# Designing a minibinder against an organic solvent tolerance-like domain

Our target is the organic solvent tolerance-like N-terminal domain-containing protein from Alphaproteobacteria.

Target sequence: MKNLLIIFFVLFLSSLSSDDYKIDIHGKIVNSLKHKYSNNSYYSILKLDGTFTDNFSNYGNFNALVSLEIDNSELKQHFFSAELTYQDGSIFYGQGSRTSREFEQGIGKLLITSANKRLTELVGVKCVYAINFFRSTSFTLTKCKITNSQKEALSNISSNKE

Starting minibinder: NERAEAIAQELEELLEYFEEMDSRQRPIFKKAFKKAVARFNAAIGDVPALDYLRSKINSAGDDEEAYYWAKQYAAEARREAEQ

Folding the sequences together gives this model.
């Protein structure tokens, strides 16, 4: 009787669960514009380029523009716009900001704002990211909660079925 | 202290992410949190209760223990910042 109840809960929970979508991004600062407006204070725009993989065997190209302000050695503002282009030519765009005030270790949020093809299922998905810099290179670990419908869209990119 | 209040807010917001993060994101999170703690300490000065809590975070044996003490630190930091 307890075993029957456990089986029922497992089946019920699996029908309501969401999955994690994980994106690993290997990036590089390929251009940096800096405008100093006092000692230890500046506004900057960074262009990042790189590649990504995910936990559904997808891969492709990453690029982003980052705007930030350092005021008296303190991060005051950080905002980015990113583009991920998948192996089938599908694209999504995202925007976000940083919660942490450290440059070398960044913690923040990403919102998927627009996409095409099957990736349109992902519009409105919110993710948490963690980025670590070593000089001009970066490694970003992104995690998003997704629905079964969104999981199916992501899984079918790698299958070449559409 | 306006800077201390901003950092206390940062600590609270970072801790909200901890429950959403996976094991691969946590090392980067821990570095960011530790640096925020260091900035808070620089902004507020020596406070024995915060020094104790910082040492408990740094000496924690696993992530669950570290997170327990980090929550205590953030709560105490908020109290100190509002004085």

Every structure and every change in binding we discuss is a computed prediction, not a measurement.

## Helices 1 and 2 against the target's loop and strands

We begin with E13V and L14V in the binder's first helix. In the parent, meaning our best design so far, Glu13 grazes target Thr99, while Leu14 packs against target Thr99, Ser100 and Ile107. As far as predicted binding goes, the pair is highly detrimental. Val13 now rests on Thr99, but Val14 keeps only Ile107. Valine's shorter reach and poorer fit in helices may both matter.

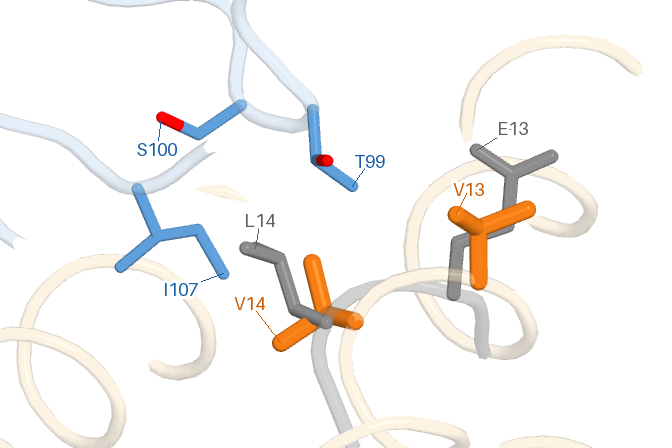
L14V and E13V near target Thr99, Ser100 and Ile107, with old side chains gray, new ones orange and target residues blue. Here and below, any dashes link polar atoms that lie close in one sampled model; a bond that most other predictions lack is treated as absent in the text.

Next come K31R and A32V in helix 2, where Lys31 leans on target Gln105 and Ala32 brushes Ser100, Gln105 and Ile107. Modelled engagement of the target is essentially unchanged, so we keep the parent. Arg31 preserves the lysine's charge and contact. Val32 packs on Gln105 and Ile107, but binder Ile28 loses Gln105, so the changes may cancel.

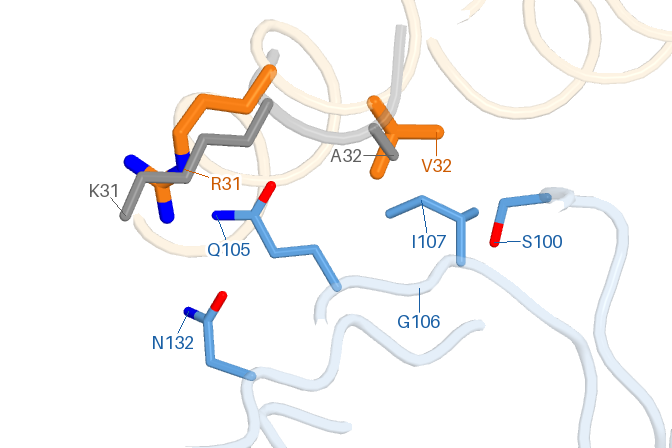
A32V and K31R beside target Gln105 and Ile107.

Round three brings E20I and R39E. Glu20 packs on target Val128 and hydrogen-bonds through its backbone to Lys143; Arg39 forms a salt bridge with target Glu102. This variant is predicted to bind far less strongly. Ile20 keeps those contacts and adds Lys145. Glu39 pairs with target Arg101, but gives up Glu102 and sits near the negative Glu74, making the charge reversal a plausible culprit.

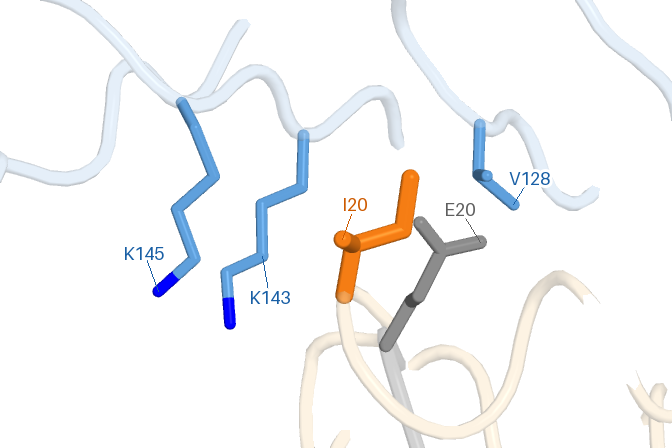
E20I with target Val128, Lys143 and Lys145.

Now take Y17Q, D22W and K31N. Tyr17 hydrogen-bonds to target Thr99 and lies across Ile107, Gly108, Lys109 and Val128. Asp22 pairs with target Lys22, and Lys31 touches Gln105. In the model, the variant performs much worse than the parent. Gln17 keeps the hydrogen bond but leaves Gly108 and Lys109, Trp22 trades a salt bridge for packing, and Asn31 hydrogen-bonds to Gln105. Polar bonds apparently cannot repay the loss of a broad ring and a charge pair.

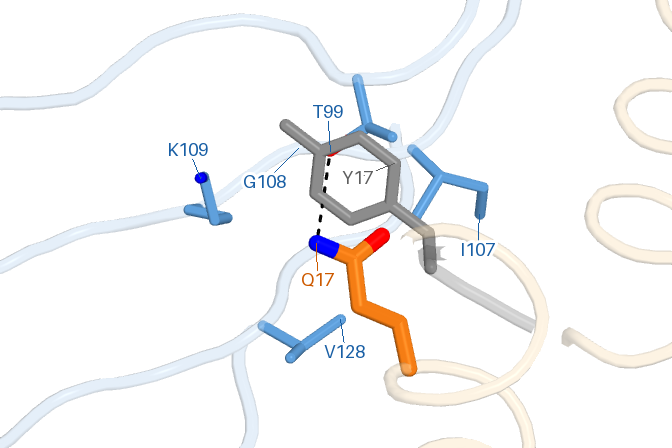
Y17Q over target Thr99, Ile107, Gly108, Lys109 and Val128.

## The binder's connecting loop and its flanks

Round five combines D22M, R24K and R39W, at residues that form salt bridges with target Lys22, Asp24 and Glu102, respectively. Predicted binding suffers severely. The model cannot place this binder with confidence, so we have no new contacts to read. Disturbing these charge pairs together may be too much, although lysine does keep the positive charge at 24.

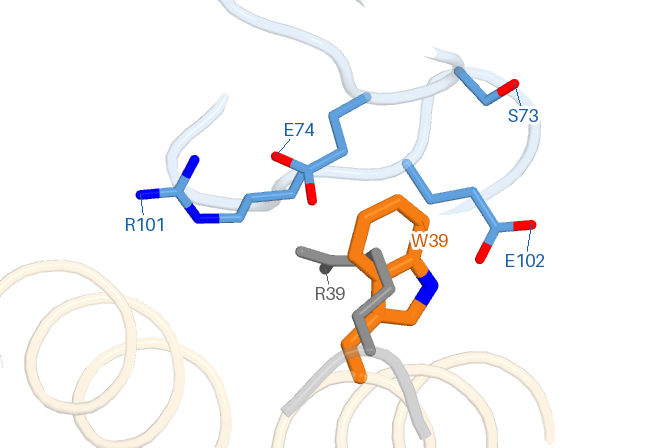
R39W near target Glu74, Arg101 and Glu102.

We turn to E20W, D22Q and R24Q. Glu20 rests on target Val128, while Asp22 and Arg24 pair with target Lys22 and Asp24. For computed binding, the combination is very damaging. Trp20 adds packing on Lys145 and Gln22 hydrogen-bonds to target Asp20, but Gln24 only skims Leu141. Both of the loop's salt bridges are gone, which likely outweighs the additions.

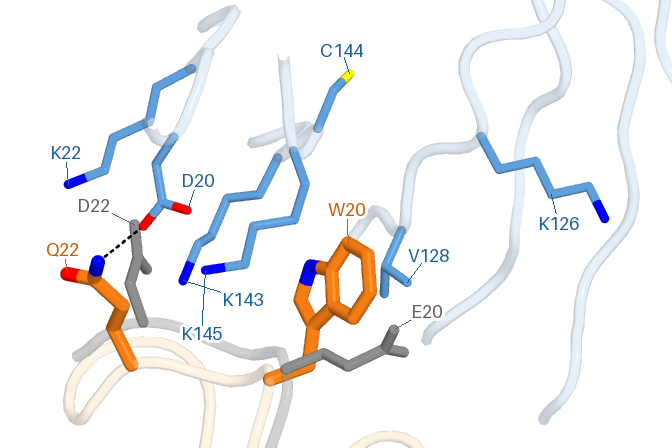
E20W and D22Q near target Asp20, Lys22, Val128, Lys143 and Lys145.

Next are R24M, I28V and R39V. The arginines pair with target Asp24 and Glu102, and Ile28 packs on Gln105, Ala130, Ile131 and Asn132. Predicted engagement wanes sharply. Val28 shifts to Gly106, Ile107 and Ala130, while Met24 and Val39 scarcely reach the target. Nonpolar side chains seem poor substitutes where the partners are acids.

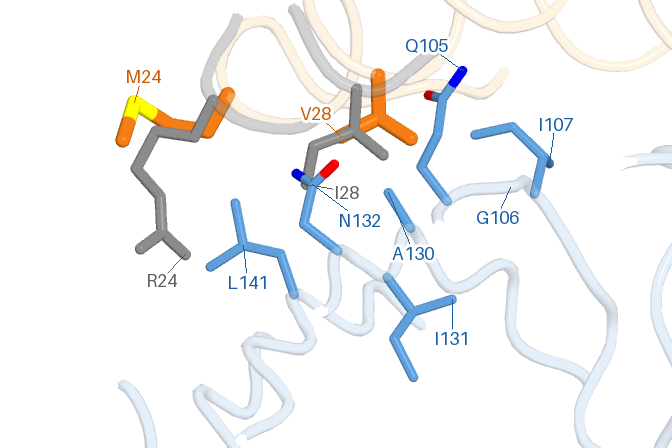
I28V and R24M with target Gly106, Ile107, Ala130, Asn132 and Leu141.

Round eight moves along the helices with R3F, E13D and R39Q. Arg3 pairs with target Glu74, Glu13 grazes Thr99, and Arg39 pairs with Glu102. We expect this variant to bind much more weakly. Phe3 finds no stable partner, Asp13 stays peripheral, and Gln39 hydrogen-bonds to Glu74 and packs on Arg101. The likely cost is the positive charge that complemented the target's glutamates.

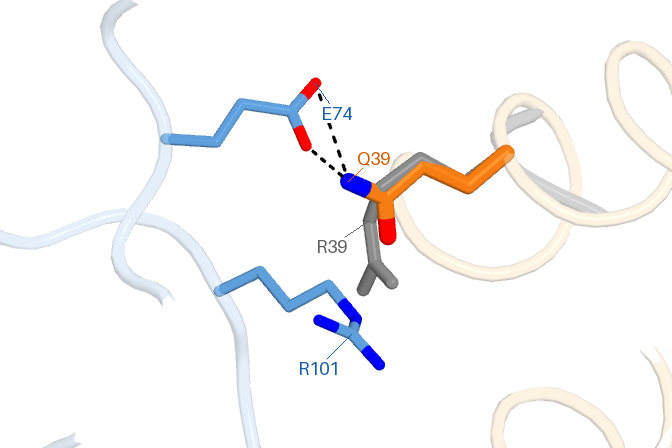
R39Q near target Glu74 and Arg101, with the old binder laid onto the new pose.

## The strand surface around target Ile107 and Val128

Consider Y17D, R24L and Q25I. Tyr17 covers target Ile107 through Lys109, and Arg24 pairs with target Asp24. Gln25 packs on Ala130 and Leu141 and hydrogen-bonds to the target backbone at Val128 and Leu141. The variant's predicted performance falls far below the parent's. Asp17 gains a salt bridge to Lys109 but retains packing only on Val128. Leu24 loses its charge pair, and Ile25 drops the hydrogen bonds without finding new partners. Any of these could contribute.

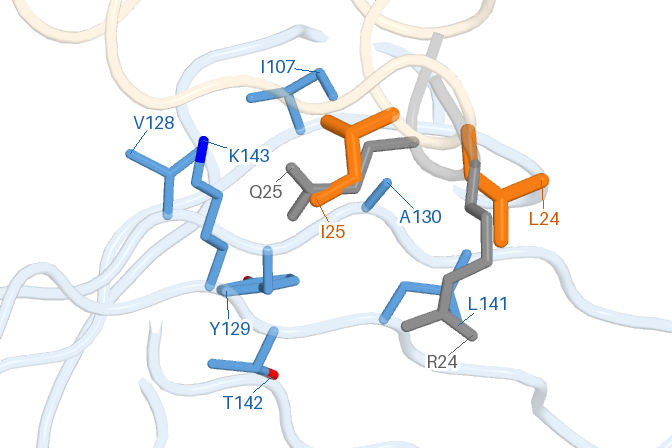
Q25I and R24L beside target Val128, Ala130 and Leu141.

Round ten tries F29Y, K31E and A32G. Phe29 sits on target Ile107, Lys31 on Gln105, and Ala32 lightly meets both. Modelled binding suffers badly. Tyr29 and Glu31 keep the same partners and Gly32 still brushes Gln105, so the contacts explain little. Glycine may destabilize the helix.

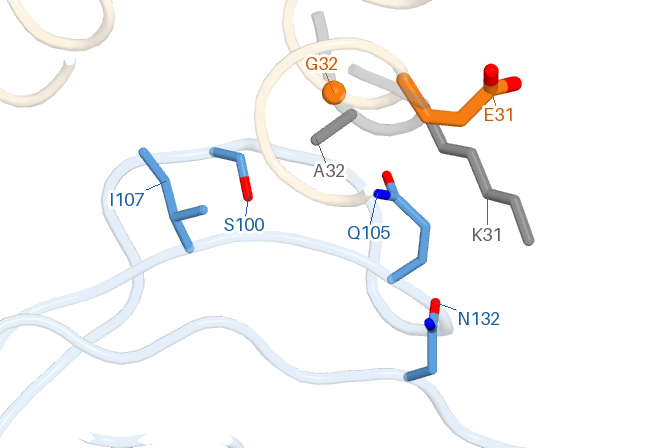
K31E and A32G beside target Gln105 and Ile107.

Now for Q25M and F29W. Gln25 bonds to the target backbone at Val128 and Leu141, and Phe29 rests on Ile107. For predicted binding, the pair is beneficial, and it becomes our new parent. Met25 forfeits the hydrogen bonds but spreads over Val128, Tyr129, Ala130, Leu141 and Lys143, while Trp29 stays on Ile107. Flexible methionine may fit this largely nonpolar patch better than branched isoleucine did, though we cannot separate its effect from tryptophan's.

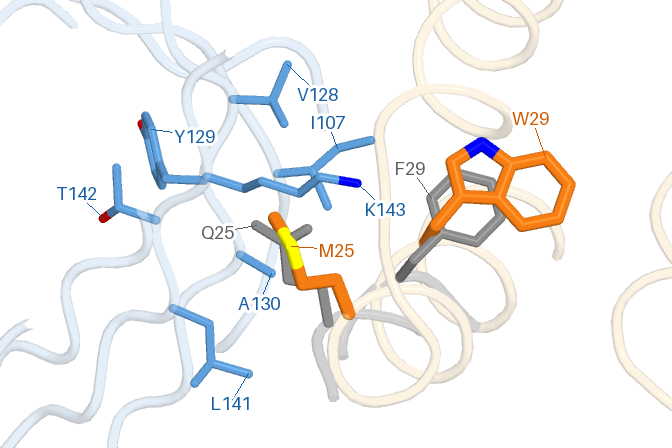
Q25M and F29W with target Ile107, Val128, Tyr129, Ala130, Leu141 and Lys143.

On that background we make M21L, A32S and E80V. Met21 packs on target Ile107, Ala32 now brushes Ser100 and Glu102, and Glu80, in helix 4, has no stable contact. Computed engagement intensifies, and all three mutations pass into the parent. Leu21 settles on Val128, and Ser32 hydrogen-bonds to Gln105. Either could help, one by matching a nonpolar surface and the other a polar one. Val80 remains out of contact.

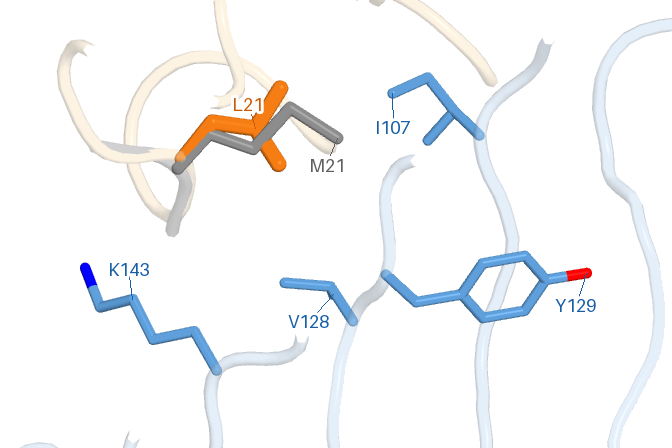
M21L near target Ile107 and Val128.

## Helix 1 along target residues 99 to 109

Round thirteen introduces E10A and L14F. In the current parent, Glu10 forms a salt bridge with target Arg101, and Leu14 packs on Ser100. The variant is expected to bind far less strongly. Ala10 loses touch with the target. Phe14 adds Ile107, but binder Tyr17 loses Gly108 and its hydrogen bond to Thr99. Both the missing charge and crowding by the new ring are plausible causes.

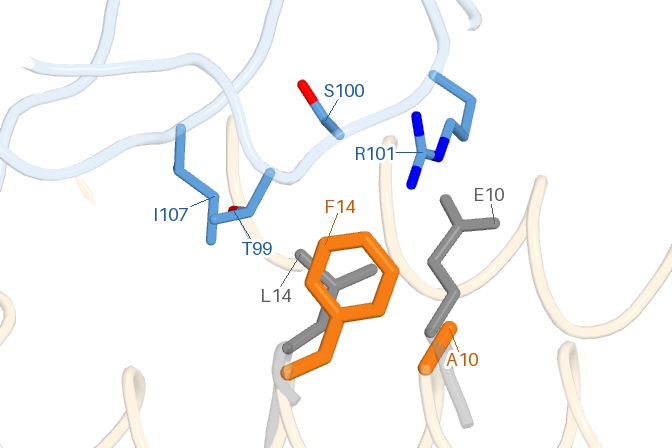
L14F and E10A with target Ser100, Arg101 and Ile107.

We then pair L14F with K31Y, replacing the leucine on target Ser100 and the lysine on Gln105. The model puts this variant far behind the parent. Phe14 reaches Thr99, Ser100 and Ile107, and Tyr31 adds Glu102, but binder Ser32 loses its bond to Gln105 and Tyr17 again leaves Gly108. The shared phenylalanine is suspect, though never tested alone; extra bulk may displace useful neighbors.

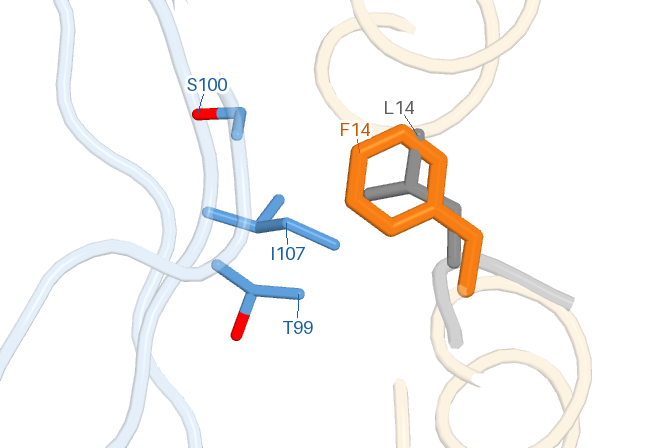
L14F with target Thr99, Ser100 and Ile107.

Next we have E13K, Y17D and E20K. Glu13 grazes target Thr99, Tyr17 bonds to Thr99 and covers Ile107, Gly108 and Val128, and Glu20 meets Val128 and Lys143. Predicted binding suffers. Both lysines keep the old contacts, though Lys20 puts positive charge near target Lys143. Asp17 bonds to Thr99 and pairs with Lys109 but covers less surface, and binder Glu10 loses its salt bridge. The new charge pair apparently cannot compensate.

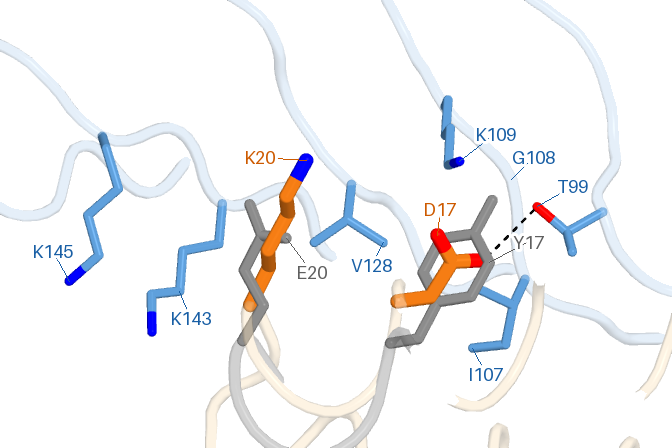
Y17D and E20K with target Thr99, Lys109, Val128 and Lys143.

Round sixteen brings Y17F, R24E and A43V. Tyr17 hydrogen-bonds to target Thr99, Arg24 pairs with target Asp24, and Ala43 has no lasting contact. In terms of modelled binding, the set is detrimental. Phe17 preserves the packing and adds Lys109, but lacks the bonding hydroxyl. Glu24 cannot pair with an aspartate, Val43 stays clear of the target, and binder Glu10 again loses its salt bridge. The missing polar interactions are the likely reason.

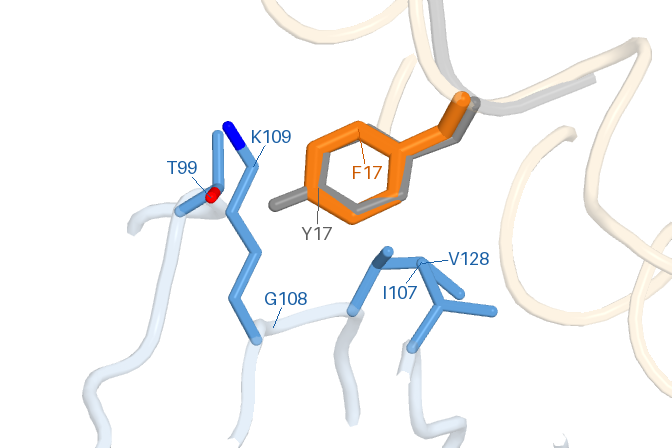
Y17F over target Thr99, Ile107, Gly108, Lys109 and Val128.

## What this target wants

Our best design is the round twelve variant, carrying M21L, Q25M, F29W, A32S and E80V. It is predicted to bind far better than the starting design, with a confidently modelled interface.

Its sequence: NERAEAIAQELEELLEYFEELDSRMRPIWKKSFKKAVARFNAAIGDVPALDYLRSKINSAGDDEEAYYWAKQYAAEARRVAEQ

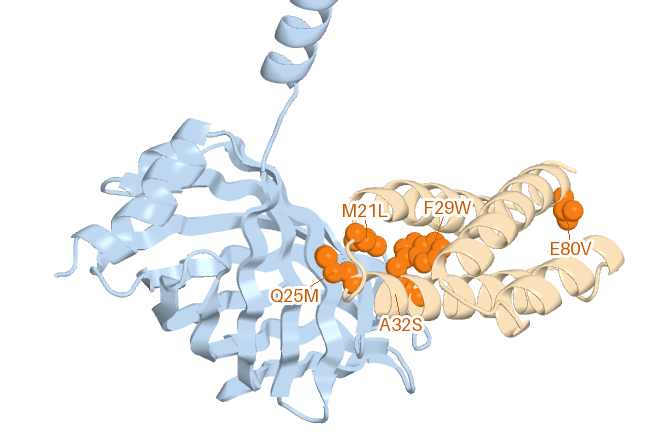
The whole final complex, with the target pale blue, the binder pale orange and side chains that differ from the start as orange spheres.

The predictions favor a nonpolar center on the target's strands: binder Leu21 on Val128, flexible Met25 across Val128 to Ala130 and Leu141, and Ile28 and Trp29 on Ile107. Alongside these, they favor Leu14 on target Ser100, Tyr17 offering both a ring and a hydrogen bond to Thr99, and small, polar Ser32 and positive Lys31 at Gln105.

Around that center, they favor complementary charges. Binder Arg3 and Arg39 meet target Glu74, with Arg39 also reaching Glu102. Binder Glu10, Asp22 and Arg24 meet target Arg101, Lys22 and Asp24, respectively.

Because the mutations came in groups, these individual preferences are inferences. Still, the predictions argue against removing or reversing those charges, replacing Tyr17, putting valine or phenylalanine at 14, or placing glycine at 32. Added contacts generally do not rescue a variant that gives up a salt bridge.